# Design review of a minibinder against a Bacillota abasic site processing protein

A tryptophan on a surface loop is the landmark of this site on the abasic site processing protein from Bacillota bacterium. All structures and outcomes here come from structure prediction, and none from a binding experiment.

Target: MCGRFTLHTPLDELAERFSLLELPFDYDYTPSYNIAPTNMVLTVLPRQAGLPRNAAAREQAEGSRMAALLRWGLTLPWQKPGSKPLINARLETIAEKPSFRNLVNTHRCLILADGFYEWKTENGGKYPLYFTLDGGRPFAFAGLWQEGDTPSCTIITQPAASFMQPIHDRMPLILTPETENLWLSPLSFKELAAKLPDPEERPLAYHRVSKMVNSPRNNSIECIQPVS

Starting binder, 82 residues: NDEYLSLEDFLDMLEDYAESLKYYDPDIDDLEIDVYELDGDNYYVLVTYYDINGKPLPESYIFYFTYDPDTDIATLLYVVEN

The predicted pose of the binder on its target:
């Protein structure tokens, strides 16, 4: 299950890949090799009237997208300030679970990444692996988002594909450009669920990395370098 | 949300939350969720985390709730976080 990821792709490449027009010159995007829970993360939403003011919420042509920085982690209604928010949601149950069922039809987002980490348990040890798609090109996690004083998001996970099973029983739901459009469309979740990508058809590449990534304070290119 | 939760929905919510918390710290390998009766219709859930060697980690959570079996409504009272 995804608890750490990267987005170090330059903003102009992200804007092109995800069709993000009219980003402000002063857009506060900071590339990272070690994005951790509660960090502000770069997301893509369908055009939304009434999203709290942020210069990145500029109107475009009908059906356009907008970029937003959201906090990774949904706040549950019962949580006290400072409690750890909910960083993932299981695809199989998001339409039923109280935490997500009121979001799944109207509050979908893309969460942008160019790789993610997963820890494999092996021989009494636990080792970080770094996963990429298409040679490290950017992609999108399927996400849900929520209004609030600090708008927030969560990553949708699914059962692991066969290539991932030896490593972990869950993996993030990674979209294709076509299913990114569907995910951001007005379709209900019930209508689009059967059209989501099959993870068996897009095997991820991965390699072992240094345990330095275990500390979220380490945010350098060394976090993604292979170890031999 | 102000929605009432069945016991099953309440425990599912706690399980999802507890599972999510283990990904904050890569040193967490496993967790245990234990439900205890306290008094009358009062209960608590203890969540304990363990490293790869089965050694308990300092993080733990206690969820105090009430449960009415006649209505199947569980209600969270408060959480103690370590």
């Amino acid at each position: 299950m995804c608890g750490r990821f990267t987005l170090h792709t330059p903003l102009d490449e992200l804007a092109e890949r995800f069709s993000l027009l009219e980003l402000p010159f002063d857009y506060d995007y900071t590339p990272s090799y070690n994005i951790a829970p509660t960090n502000m993360v770069l997301t893509v939403l369908p055009r939304q009237a009434g999203l709290p003011r942020n210069a990145a919420a500029r109107e475009q042509a009908e059906g356009s997208r907008m970029a937003a920085l959201l906090r990774w982690g949904l706040t549950l209604p019962w949580q006290k300030p400072g409690s750890k928010p909910l960083i993932n949601a299981r695809l199989e149950t998001i339409a039923e679970k109280p935490s997500f069922r009121n979001l799944v039809n109207t509050h979908r987002c893309l969460i942008l990444a160019d790789g993610f980490y997963e820890w494999k348990t092996e021989n009494g040890g636990k080792y970080p692996l770094y996963f990429t798609l298409d040679g490290g090109r950017p992609f999108a996690f399927a996400g849900l988002w929520q209004e609030g004083d600090t708008p927030s998001c969560t990553i949708i996970t699914q059962p692991a594909a066969s290539f991932m099973q030896p490593i972990h029983d869950r993996m993030p739901l990674i979209l294709t450009p076509e299913t990114e459009n569907l995910w951001l469309s007005p379709l209900s979740f019930k209508e689009l669920a059967a059209k989501l990508p099959d993870p068996e058809e897009r095997p991820l590449a991965y390699h072992r990395v240094s345990k330095m990534v275990n500390s979220p304070r380490n945010n350098s290119i060394e976090c993604i370098q292979p170890v031999s | 949300n102000d929605e009432y939760l069945s016991l099953e929905d309440f425990l599912d919510m706690l399980e999802d939350y507890a599972e999510s918390l283990k990904y904050y710290d890569p040193d967490i390998d496993d967790l245990e969720i234990d439900v205890y009766e306290l008094d009358g219709d009062n209960y608590y859930v203890l969540v304990t985390y363990y490293d790869i060697n089965g050694k308990p980690l300092p993080e733990s959570y206690i969820f105090y709730f009430t449960y009415d079996p006649d209505t199947d409504i569980a209600t969270l009272l408060y959480v103690v976080e370590n």

The tryptophan is target W78, and binder M13, Y17, F63, L76 and V79 gather around it. The binder's first helix runs from target P98 and K97 past the K84 to I87 segment, and the following loop reaches target K126. Each candidate is built on, and compared with, the best design so far, called the template.

Candidate 1. L76K, in binder strand 5, is expected to reduce affinity. The leucine rests against target W78, and with lysine the binder cannot be placed reliably. A charged side chain probably suits the greasy surroundings of that ring poorly. The template stands.

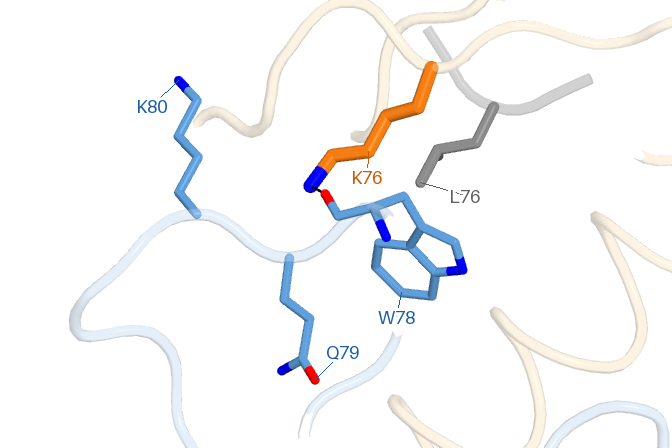
L76K is shown near target W78, Q79 and K80, with the old side chain gray, the new one orange and target residues blue. The close-ups each come from a single predicted structure, whose polar contacts are dashed; the text goes by what most predictions agree on, which may be fewer bonds.

Candidate 2. Y24L in helix 1 and E59K in a loop are predicted to be severely damaging, and neither is kept. Binder Y24 lies against target P37, K84 and I87 and hydrogen-bonds to the P85 backbone, which a leucine side chain cannot do. Binder E59 grazes target K84, so lysine there might add repulsion. No dependable complex emerges to test either idea.

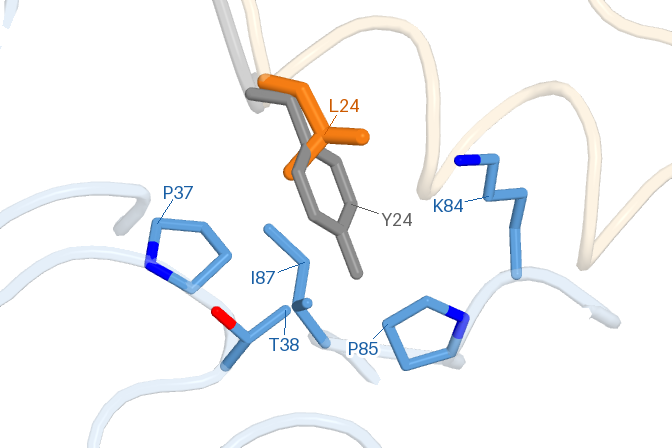
Y24L is shown with target P37, T38, K84, P85 and I87.

Candidate 3. With D16A, S20N and Y23D in helix 1 and Y36T in strand 2, computed binding goes down. In the template, which is retained, D16 pairs with target K97, S20 bonds to the target I87 backbone, and Y23 touches target M1 and H168. Binder Y36 has no lasting contact. The new binding mode is uncertain, and no single change can be blamed.

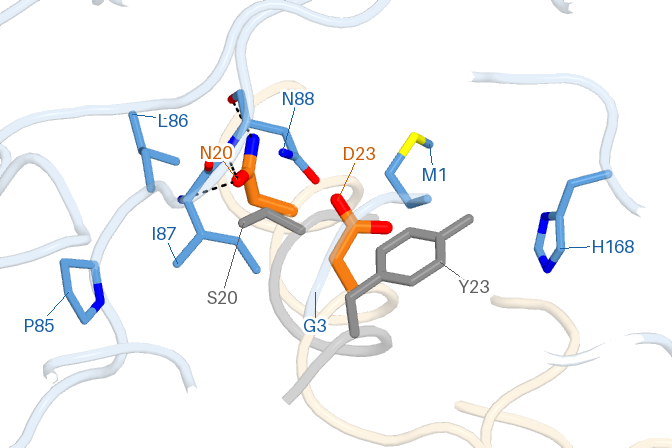
Y23D and S20N appear beside target M1, I87, N88 and H168.

Candidate 4. Y23D and Y24W, late in helix 1, are predicted to stabilize the complex. Tryptophan keeps the tyrosine's contacts and backbone hydrogen bond and adds packing against target P85, plausibly through its broader ring. Aspartate stays on target M1 and trades H168 for I87 and N88. The binder also shifts: its D16 exchanges the target K97 salt bridge for a hydrogen bond to S99, and its S20 loses the bond to target I87. Both changes enter the template and share the credit.

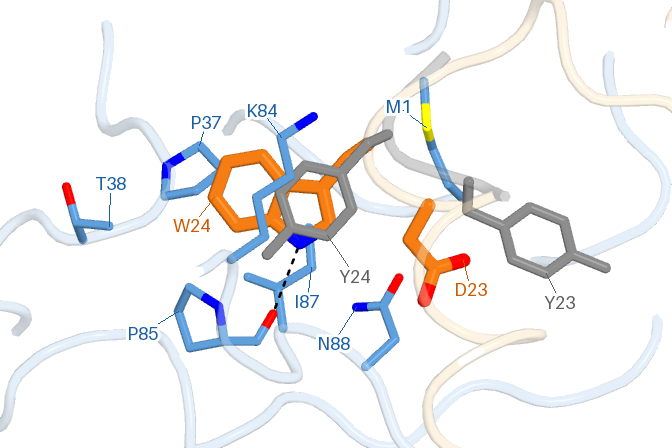
Y24W and Y23D are shown near target M1, P37, P85, I87 and N88, with the old binder overlaid on the new pose.

Candidate 5. W24Q is computed to be unfavorable. Glutamine preserves the hydrogen bond to the target P85 backbone but loses packing against K84 and P85, and binder D23 leaves target I87 and N88. The hydrogen bond alone seems unable to replace a broad aromatic face, so tryptophan stays.

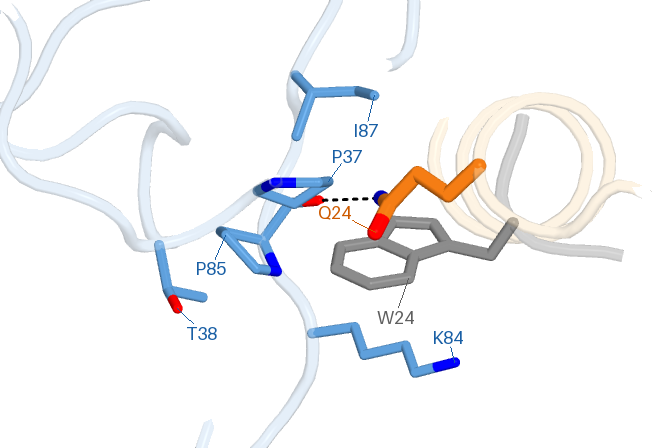
W24Q is drawn among target P37, T38, K84, P85 and I87.

Candidate 6. Y17F, S20N and W24R in helix 1, with Y44K in strand 3, are expected to reduce affinity sharply and are dropped. Phenylalanine lacks the hydroxyl for bonding to target Q79 and the K84 backbone, and arginine puts a positive charge where the tryptophan meets target K84. Binder S20 only brushes target L86, and binder Y44 makes no regular contact. The new placement is too uncertain to identify a cause.

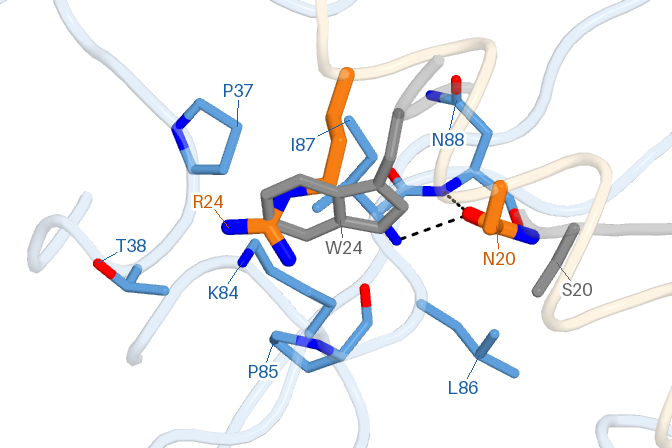
W24R and S20N are shown with target P37, K84, P85, L86 and I87.

Candidate 7. D12W and D23Y, both in helix 1, are predicted to destabilize the complex. Tryptophan lies against target E96 and K97 but gives up the aspartate's K97 salt bridge and P98 contact. Tyrosine touches the same target residues as binder D23. This points tentatively to position 12, although binder D16 regains a salt bridge to target K97. The template is unchanged.

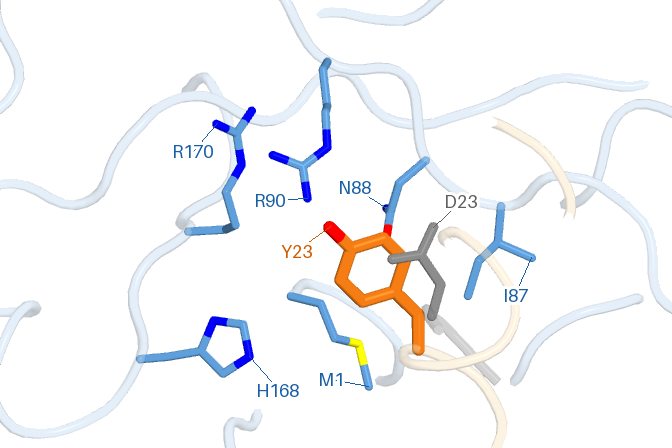
D23Y appears with target M1, I87, N88 and R90.

Candidate 8. Computed binding goes up with Y17F and S20N in helix 1 and the loop changes E3Y and I52V. Asparagine lies on target L86 and hydrogen-bonds to the I87 and N88 backbone, a natural role for an amide that both donates and accepts. Phenylalanine loses the tyrosine's hydrogen bonds but sits against target W78 and Q79. Binder Y3 gains contact with target P77, while position 52 has no steady partner before or after. All four are carried forward, their separate contributions unresolved.

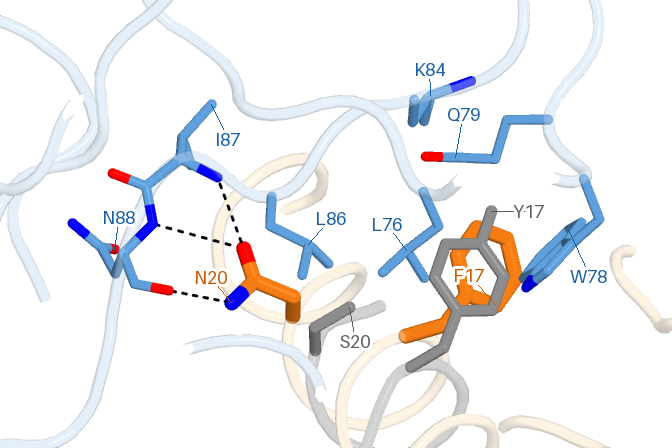
Y17F and S20N are shown against target W78, Q79, L86, I87 and N88.

Candidate 9. L21K in helix 1 and P26N in the next loop are predicted to be damaging. The leucine's packing against target K84 gives way to two neighboring positive charges, a likely penalty. Asparagine still touches target K126, but the binder's backbone hydrogen bond to it disappears, perhaps because proline holds the loop in shape. Neither change is adopted.

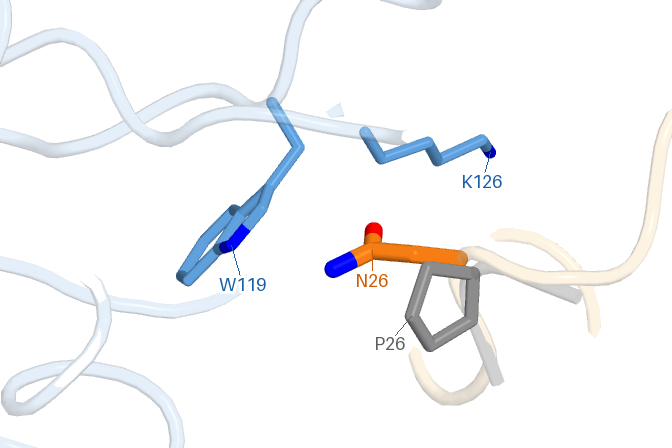
P26N is drawn beside target W119 and K126.

Candidate 10. M13E and D23Y in helix 1, with loop changes P26I and K55D, are computed to be unfavorable. Glutamate keeps the methionine's contact with target L76 but loses W78, which may again reflect a poor match between charge and that ring. Tyrosine keeps position 23's partners, isoleucine moves its packing from target K126 to W119 and N214, and position 55 remains unengaged. The set is discarded.

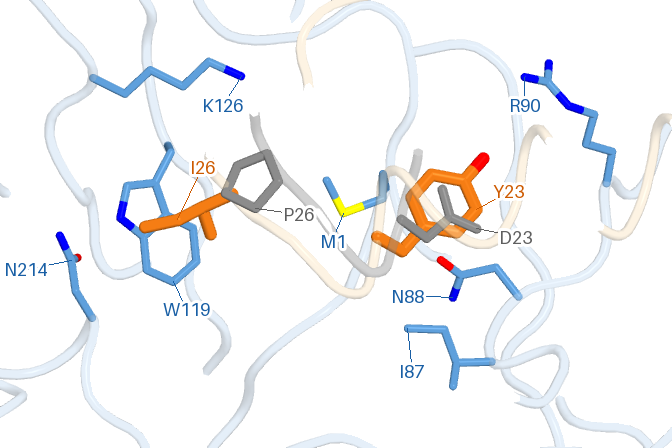
D23Y and P26I appear with target M1, I87, N88, W119, K126 and N214.

Candidate 11. D12A and E19R in helix 1, F63L in strand 4 and L76V in strand 5 are predicted to destabilize the complex greatly, and the template stands. No trustworthy arrangement is found, so only the old contacts offer clues. Binder F63 and L76 both shrink beside target W78, alanine offers less to target P98, and arginine may repel target R90, which the glutamate just reaches.

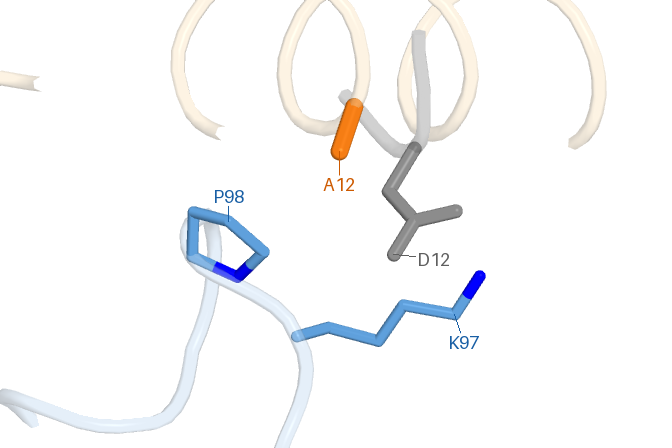
D12A is shown next to target K97 and P98.

Candidate 12. D16E, in the middle of helix 1, is predicted to be tolerated, with no clear gain. The longer acid reaches target F100 but leaves K97 and S99, and binder E15 also loses its salt bridge to target K97. The new packing may offset these losses, or the polar contacts may be worth little. The template keeps aspartate.

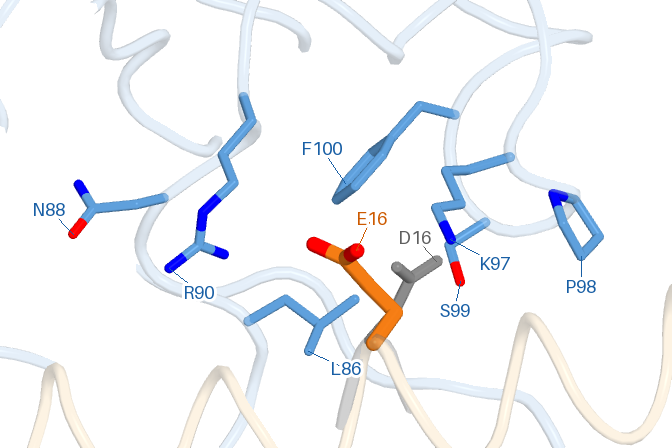
D16E is drawn among target L86, K97, S99 and F100.

Candidate 13. D9I, D12E and F17L in helix 1, together with F63M, are expected to reduce affinity. Isoleucine still touches target P98 but cannot form the salt bridge to R101. Glutamate stays on target P98 and leucine on W78, but binder positions 63 and 79 both lose contact with the tryptophan. Either the missing charge pair or the thinner packing could be responsible, and nothing is carried forward.

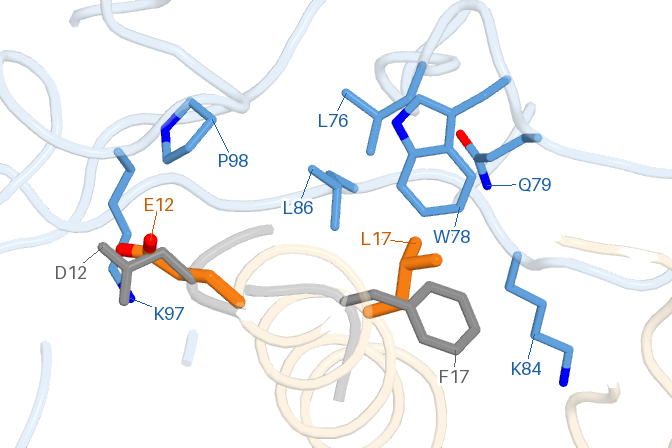
F17L and D12E are shown with target W78, Q79, L86, K97 and P98.

Candidate 14. With Y3H, D9E, L21F and the strand 5 change V79I, computed binding goes down steeply. Histidine loses the tyrosine's contact with target P77, while the other three keep their partners. Extra bulk against target K84 or W78 might matter, but the contacts do not explain so large a drop. The template is retained.

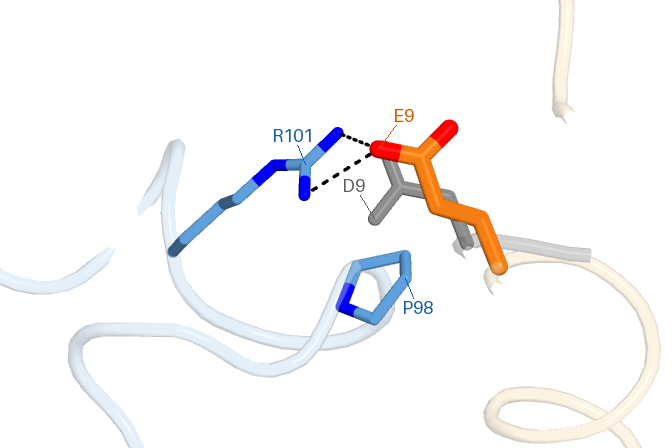
D9E appears beside target P98 and R101.

Candidate 15. L21V is predicted to be advantageous and joins the template. Valine rests against target K84 just as leucine does, so the contacts show no reason for the gain. A compact nonpolar group may simply fit better beside the lysine's hydrocarbon stem.

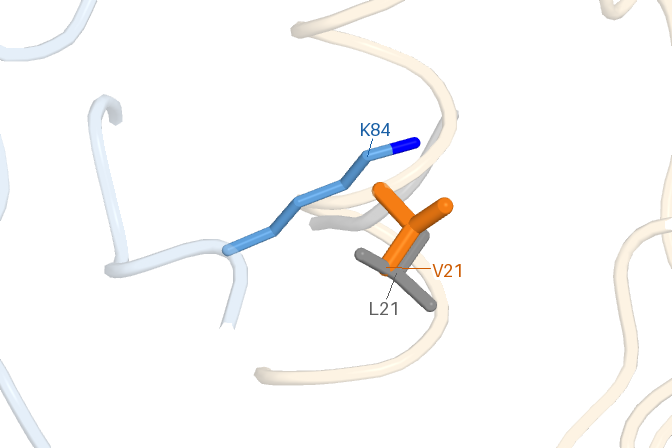
L21V is shown against target K84.

Candidate 16. Y3Q and F17Y are computed to be unfavorable and are not kept. Glutamine loses the packing of binder Y3 against target P77 and W78. Tyrosine at 17 keeps target W78 and Q79 and trades L86 for L76, without recovering its earlier hydrogen bonds. The lost ring at 3 and a hydroxyl with no target partner at 17 are both plausible costs.

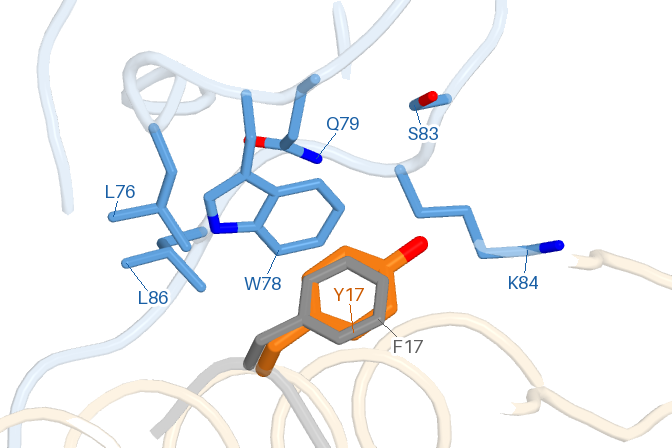
F17Y is drawn with target L76, W78, Q79 and L86.

Candidate 17. D16T is expected to enhance affinity. Threonine gives up the salt bridge to target K97 and the hydrogen bond to S99, settling against L86 and F100 instead. Binder F17 also trades target Q79 for L76. Taken with the neutral D16E, this suggests that nonpolar packing here can outweigh the aspartate's polar contacts. Threonine enters the template.

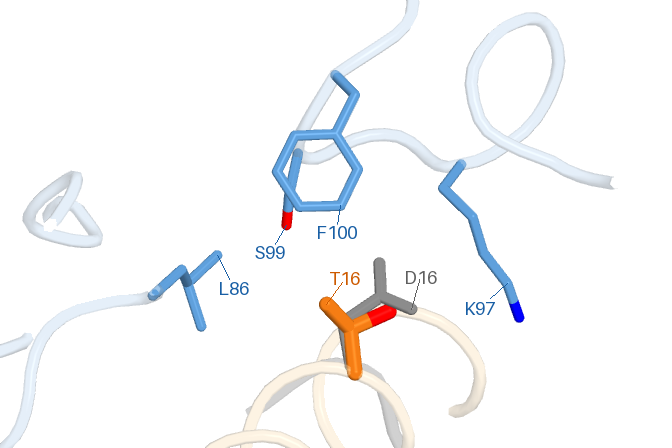
D16T is shown among target L86, K97, S99 and F100.

Candidate 18. D9S, early in helix 1, is predicted to destabilize the complex. Aspartate lies against target P98 and pairs with R101, whereas the short, neutral serine only skims both. The lost charge and reach probably account for the decline, and aspartate stays.

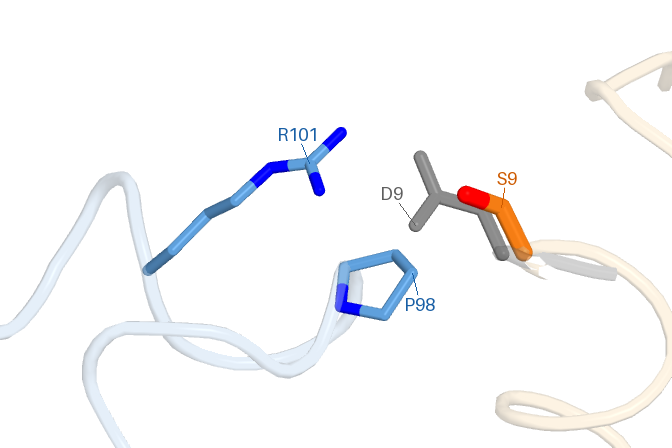
D9S appears next to target P98 and R101.

The best design overall is candidate 17, which carries E3Y, D16T, Y17F, S20N, L21V, Y23D, Y24W and I52V. Its computed binding is far better than that of the starting binder, and its interface is modelled with confidence.

Final binder: NDYYLSLEDFLDMLETFAENVKDWDPDIDDLEIDVYELDGDNYYVLVTYYDVNGKPLPESYIFYFTYDPDTDIATLLYVVEN

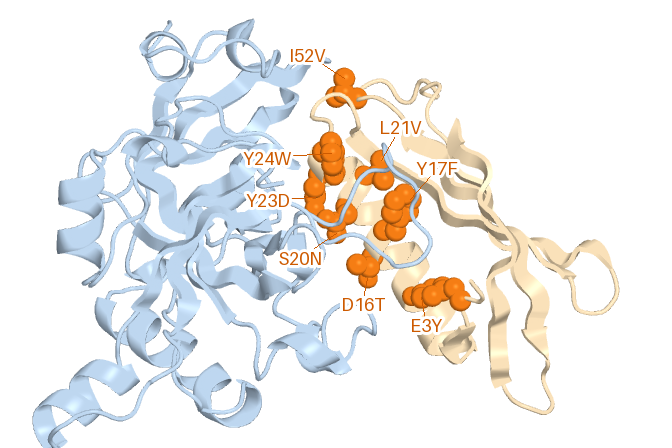
The final complex shows the target in pale blue and the binder in pale orange, with side chains that differ from the start as orange spheres.

The predictions favor a nonpolar enclosure for target W78, supplied by binder Y3, M13, F17, F63, L76 and V79. Candidates that add charge to this cluster or strip packing from it fare worse, although only L76K is tested alone.

Along target K84 to N88, they favor a large aromatic hydrogen-bond donor at binder position 24 and a small hydrophobic residue at 21. An amide at 20 that bonds to the target backbone and an aspartate at 23 also belong to the best design, but both arrive alongside other changes. At binder position 16, threonine against target L86 and F100 is preferred to either acid, while at 9 aspartate facing target R101 is preferred to serine. The binder loop at P26 and I28 adds backbone hydrogen bonds to target K126.

The predictions argue against giving up the ring at position 24 or the acid at 9. They also discourage positive charge near target K84 or R90, though that warning rests on candidates with several changes at once.